# Editing a minibinder against a ROK family protein

Target, a ROK family protein from Hyphomicrobiales (possibly a single domain of it): MNARRLVAVAGEGNETASALLDRYARNVSVGIANLQQTMAPNFFILHGDVVGGGPVMTEAIDRHVRQLVPTRPGGEVEIVAGDAEDVAALRGAAGLVLSEALQFAV

Starting binder, 65 residues: HPFPFIILFPNKEERDEYKRLKKLAKEGDEKAKKALGKLLARKKKEAAGFNIIMQKIMNIAMKNQ

This is the structural model for those sequences.
């Protein structure tokens, strides 16, 4: 089951899908929280299947990150999903490099 | 559900440039599209090492749950 479908089924009121969505978002948020605490980048772009979950998914991840990361001076954490424009731009850059177009992964 | 690939912009200047280029690219600016692609490709390469480790650890943990 991909993130797009998971969000859709959870939105229909399915409790198992809602629990899986929350668990996945929490697992992603643990990784983000660790990066934030070690590197303090304050800005995260997520790529991969997670993008299919749209705003529902990114909002769930943001909620969990806010619970895991203590309040600190220095700024807010911003979490966004890479979208179709980012993918298109990456594919264009790969096409400018010899032989990389066949190796490009989505 | 695999753990995502994460791109970081610790440098605020590069973060602001990403946002600027993305806006221009959506408006059809071809120079911005090329610059955005180059920026993302570089940041993806810079992030590859930690993403490989992160994905291995997190995907195992999530699969075992």
């Amino acid at each position: 089951m991909n993130a797009r479908r998971l969000v859709a089924v959870a939105g229909e009121g399915n409790e198992t899908a809602s629990a899986l969505l929350d668990r996945y978002a929490r697992n992603v948020s643990v990784g983000i929280a660790n990066l934030q605490q070690t590197m303090a980048p304050n800005f995260f772009i997520l790529h991969g299947d997670v993008v299919g979950g749209g705003p529902v998914m990114t909002e769930a991840i943001d909620r969990h990150v806010r619970q895991l990361v203590p309040t600190r001076p220095g700024g807010e954490v911003e979490i966004v999903a890479g979208d179709a424009e980012d993918v298109a731009a990456l594919r264009g850059a790969a096409g400018l490099v010899l032989s990389e177009a066949l190796q490009f992964a989505v | 559900h695999p753990f995502p690939f994460i791109i970081l912009f610790p440098n605020k200047e590069e973060r602001d440039e990403y946002k600027r280029l993305k806006k221009l690219a959506k408006e059809g600016d071809e120079k911005a599209k090329k610059a955005l692609g180059k920026l993302l490709a570089r940041k993806k390469k810079e992030a590859a090492g930690f993403n490989i480790i992160m994905q291995k650890i997190m995907n195992i943990a999530m699969k075992n749950q």

The site includes a target strand, F43 to H47, and helical surfaces bearing Y24, V28, L35, M39 and D86. In the starting model, binder residues 5 to 10 form a strand alongside the target's, and two binder helices supply further contacts. All structures here are computed, and the binding outcomes are estimated from them, not measured.

## 1. I6V

What happens when binder I6, in the strand, becomes valine?

Prediction: Computed binding goes down. Isoleucine rests against target L35, F44 and L46, whereas valine, one carbon smaller, no longer reaches L35. A less well filled hydrophobic patch is the likely cost, though contacts along the binder's second helix also rearrange. The mutant is dropped.

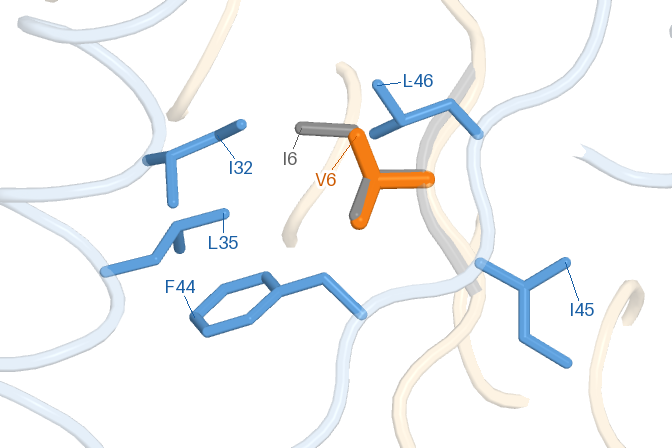
I6V, with the old side chain in gray, the new one in orange, and target residues including L35, F44 and L46 in blue. Each close-up shows one of several predicted models, with close polar atoms joined by dashes; the text counts only contacts that most of the models share.

## 2. K22F

How does phenylalanine fare in place of K22, in the binder's first helix?

Prediction: The edit lowers computed binding. Lysine forms salt bridges with target D83 and D86, while phenylalanine only grazes E85. This acidic patch probably favors a positive charge, which the ring cannot offer. K22 stays.

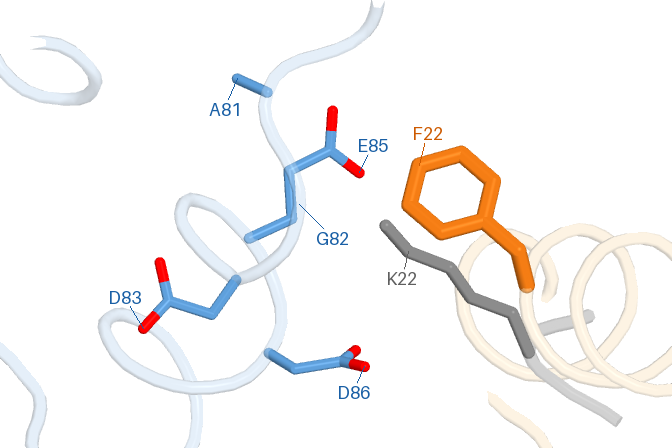
K22F beside target D83, E85 and D86.

## 3. K26H

One turn along that helix, what does histidine do in place of K26?

Prediction: Computed binding stays about the same. Lysine lies against target E85, and histidine keeps that contact while adding hydrogen bonds to it. Such bonds may be worth little where water competes for the same groups. The edit is not kept.

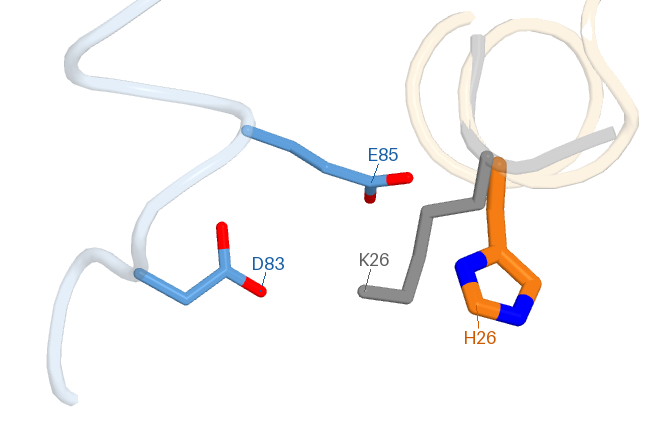
K26H near target D83 and E85.

## 4. P10Q

What follows from changing P10, at the end of the binder's strand, to glutamine?

Prediction: Computed binding goes up. Proline sits against target P41, whereas glutamine merely brushes M39, and binder R15 loses its hydrogen bond to the P41 backbone. These contacts do not explain the gain. Removing proline's rigid ring may let the strand settle more easily. P10Q becomes the best design so far.

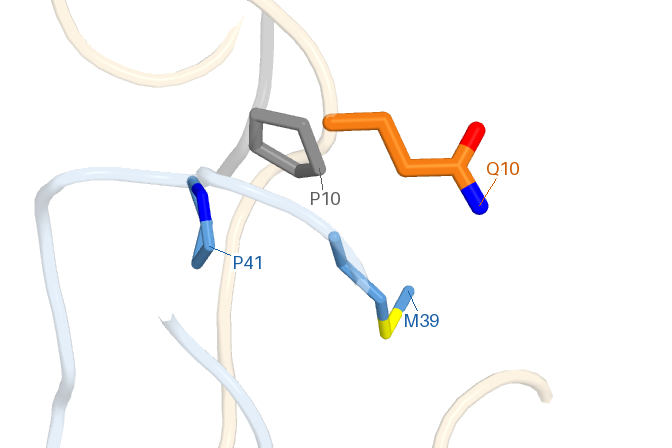
P10Q near target M39 and P41.

## 5. K19Y

What is the effect of tyrosine at K19, in the binder's first helix?

Prediction: Computed binding goes down sharply. Lysine both leans on target F43 and forms a salt bridge with E78, but tyrosine retains only the F43 contact. Binder R15 picks up a bridge to E78, apparently without making up the loss. Lysine's combination of a hydrocarbon stem and a charged tip seems to suit this spot, and it stays.

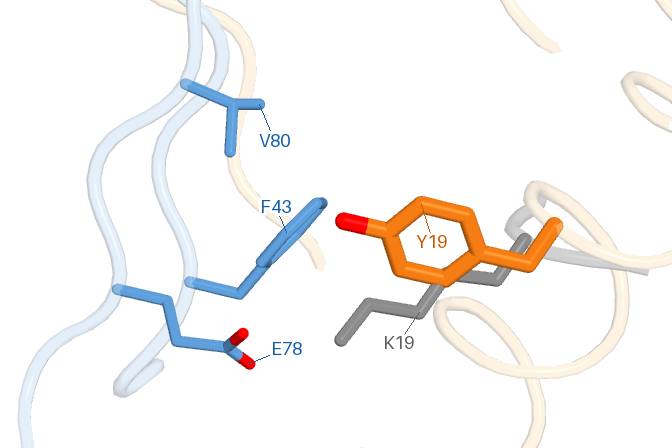
K19Y with target F43, E78 and V80.

## 6. L40K

How does the design respond when L40, in the binder's second helix, becomes lysine?

Prediction: There is a large drop in computed binding. Leucine touches target D86 and L90. Lysine gives up L90 and forms a salt bridge with D86, while binder Y18 loses its hydrogen bond to D86 and K22 loses its bridge. The new charge appears to displace the aspartate's existing partners, so an added salt bridge need not be a net gain. L40 stays.

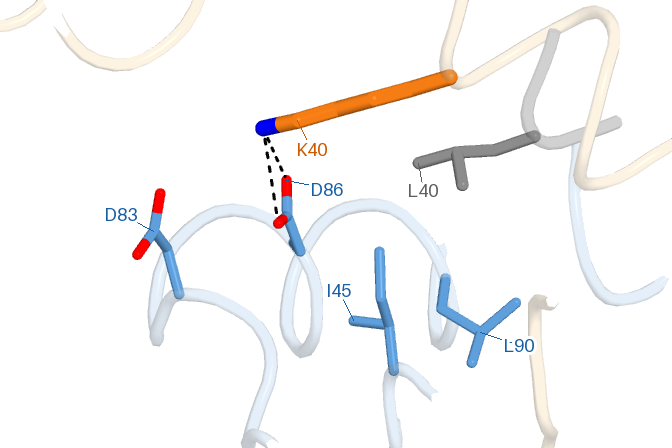
L40K near target D86 and L90.

## 7. L8Y

What does tyrosine do in place of L8, in the binder's strand?

Prediction: Computed binding is essentially unchanged. Leucine nestles among target M39, P41 and F44, and the larger tyrosine also reaches L35. Binder I6 and M54 both lose touch with L35, however, so the ring may simply take over their role. The edit is not carried forward.

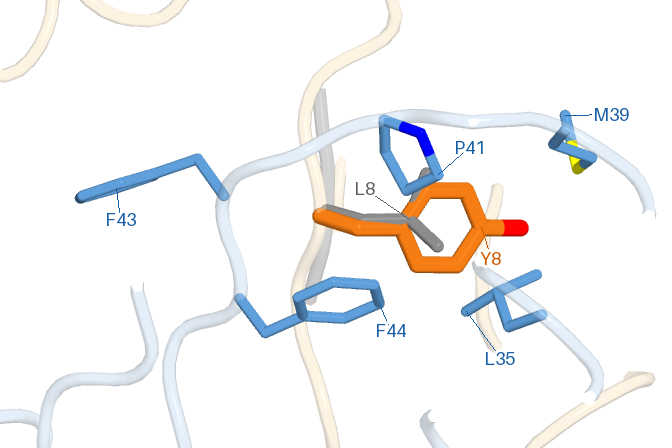
L8Y among target L35, M39, P41 and F44.

## 8. F9Y

What comes of adding a hydroxyl to the ring of binder F9, the next strand residue?

Prediction: Computed binding goes up, and the pose shifts. Phenylalanine lies over target F43 and I45, but tyrosine sits on the other face of the target strand, among L35, M39, P41 and F44, where binder L8 sits in the earlier pose. Binder F5 loses its backbone hydrogen bond to target H47, and binder F3 gains contacts with target M1, N2 and L6.

The strand seems to have slid by one residue, so the gain may owe more to the new alignment than to the hydroxyl itself. The best design so far is now P10Q/F9Y.

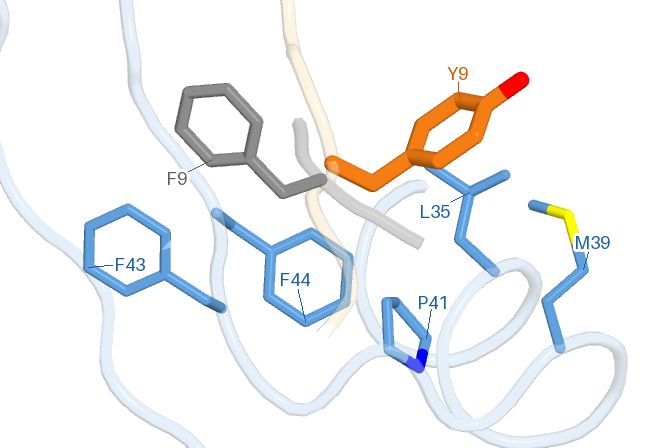
F9Y with target L35, M39, P41, F43 and F44, the old binder laid onto the new pose.

## 9. Y18R

What if Y18, in the binder's first helix, becomes arginine?

Prediction: Computed binding goes down steeply. Tyrosine covers target F43 and I45 and hydrogen-bonds to D86. The mutant cannot be placed reliably on the target, so arginine's contacts are unknown. A flexible, charged side chain is plausibly a poor substitute for a ring that serves both hydrophobic and polar neighbors. Y18 stays.

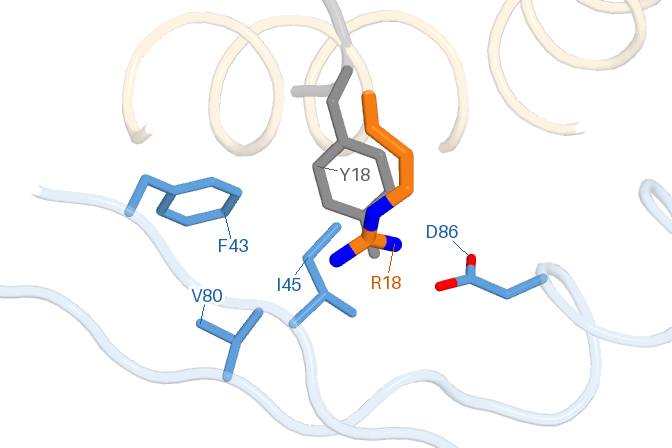
Y18R near target F43, I45 and D86, the mutant laid onto the earlier design's pose.

## 10. Q10F

Back at the end of the binder's strand, how does phenylalanine compare with Q10?

Prediction: Up goes computed binding. In the shifted pose, glutamine touches target F43 and forms a backbone hydrogen bond with it, which phenylalanine preserves while extending to I45. The ring probably helps by covering the hydrophobic surface that binder F9 occupies in the starting model. The best design so far becomes F9Y/P10F, written relative to the start.

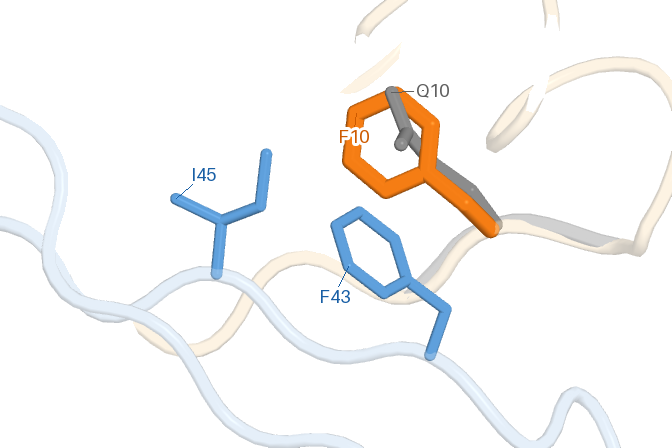
Q10F beside target F43 and I45.

## 11. A25G

What happens when binder A25, in the first helix, loses its methyl group?

Prediction: Computed binding holds roughly steady. Alanine and glycine both only skim target E85, which suggests that this position contributes little. Neighboring binder K26 loses a backbone hydrogen bond to E85 at no evident cost. A25 is retained.

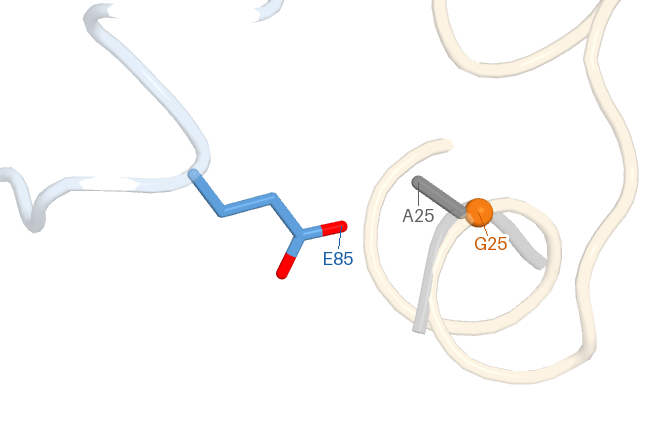
A25G next to target E85.

## 12. K38Y

What does tyrosine bring in place of K38, in the binder's second helix?

Prediction: There is no clear change in computed binding. Lysine has only a glancing contact with target A93, while tyrosine settles against L96. That new contact may be too peripheral to matter. The mutant is set aside.

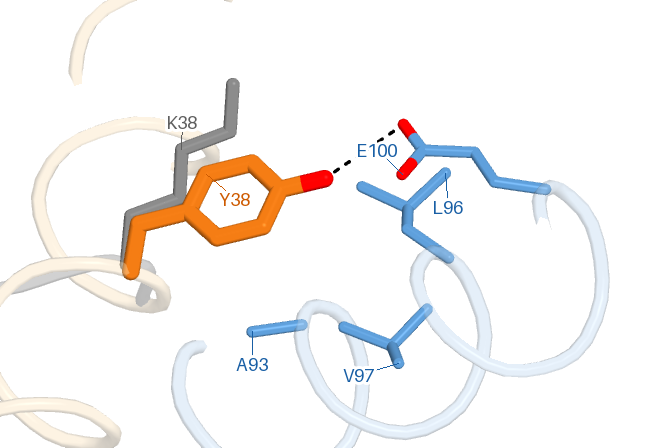
K38Y near target A93 and L96.

## 13. I7P

How does proline fare at I7, in the middle of the binder's strand?

Prediction: Computed binding goes down a long way. Isoleucine fits against target G31 and I32, whereas proline ends up by L35, P41 and F44 in a different pose. Proline has a constrained backbone and no amide hydrogen to donate, so it probably disrupts the strand as well as giving up isoleucine's fit. I7 stays.

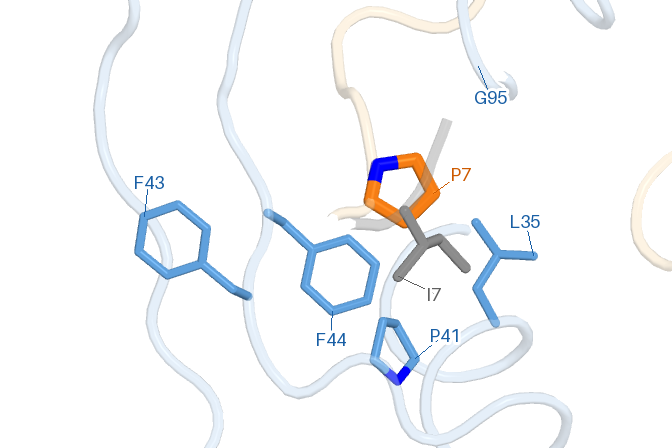
I7P with target L35, P41 and F44, the old binder laid onto the new pose.

## 14. F3L

What is the result of replacing F3, in the binder's N-terminal loop, with leucine?

Prediction: Computed binding remains about level. Phenylalanine touches target M1, N2, A3, L6, Y24 and D49. Leucine keeps N2, A3 and Y24, along with a backbone hydrogen bond to Y24, and binder F5 now meets Y24 too. The ring's extra reach seems dispensable, but the edit brings no gain and is not kept.

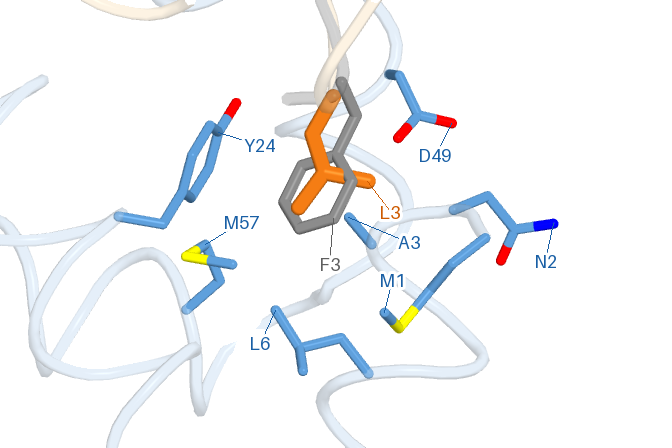
F3L among target M1, N2, A3, L6, Y24 and D49.

## 15. L8A

In the shifted pose, what does trimming binder L8 to alanine do?

Prediction: Computed binding hardly moves. Alanine loses leucine's contact with target H47 but keeps the backbone hydrogen bond to I45. In this pose, the position appears to contribute mainly through its backbone. Tyrosine is also neutral here in the earlier pose, consistent with a tolerant position. L8 is retained.

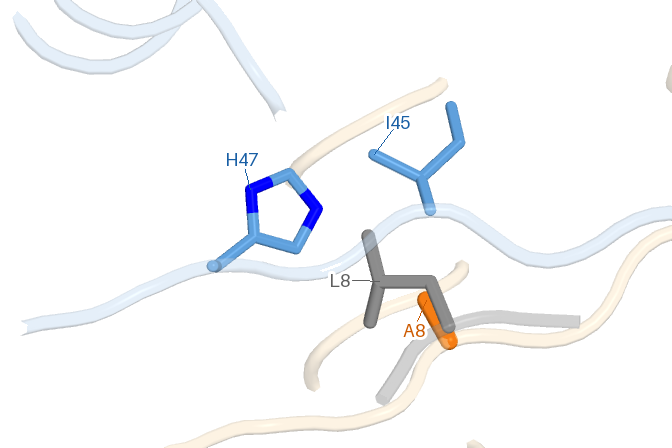
L8A beside target I45 and H47.

## 16. Y9D

What happens when Y9, in the binder's strand, becomes aspartate?

Prediction: The edit sends computed binding far down. Tyrosine lies among target L35, M39, P41 and F44, while the shorter aspartate reaches only P41 and F44. Binder F3 also loses its backbone hydrogen bond to target Y24. Aspartate likely leaves the hydrophobic pocket underfilled and puts a charge where it is poorly accommodated. Y9 stays.

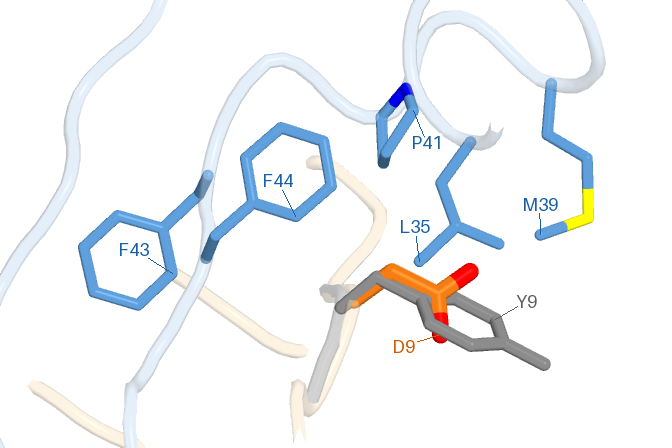
Y9D among target L35, M39, P41 and F44.

## What this target wants from a binder

The best design overall carries F9Y/P10F: HPFPFIILYFNKEERDEYKRLKKLAKEGDEKAKKALGKLLARKKKEAAGFNIIMQKIMNIAMKNQ

Its computed binding is far above that of the start, and its interface is predicted with confidence.

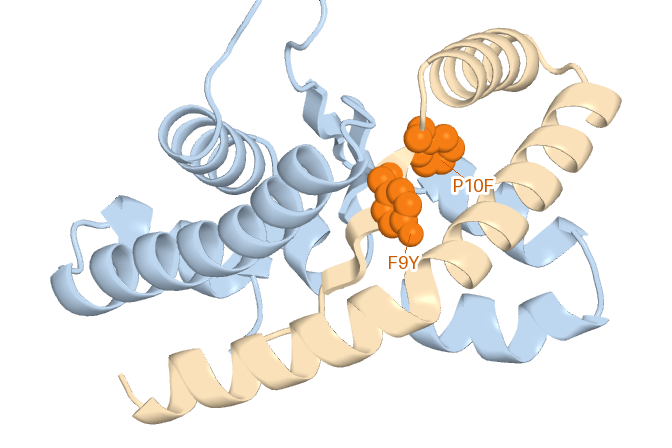
The whole final complex, with the target in pale blue, the binder in pale orange and the side chains that differ from the start as orange spheres.

The predictions favor a binder strand that pairs with the target's, with backbone hydrogen bonds from binder I6, L8 and F10 to target H47, I45 and F43, respectively. They favor aromatic rings on both faces: binder Y9 in the pocket of target L35, M39, P41 and F44, and binder F10 over target F43 and I45. Hydrophobic binder I7 meets target G31 and I32. Isoleucine is preferred to valine at binder position 6, though that comparison comes from the earlier pose.

In the binder's helices, the predictions favor Y18 spanning target F43, I45 and D86, with lysines at 19 and 22 facing target E78 and the D83, E85 and D86 patch. They prefer leucine to lysine at 40. Binder F50, M54, M58 and M62 also line the modelled interface but are untested, while positions 3, 8, 25, 26 and 38 tolerate the edits tried.

The predictions argue against proline at binder positions 7 and 10, against the charged replacements tried at 9, 18 and 40, and against trading the salt-bridging lysines at 19 and 22 for aromatic rings.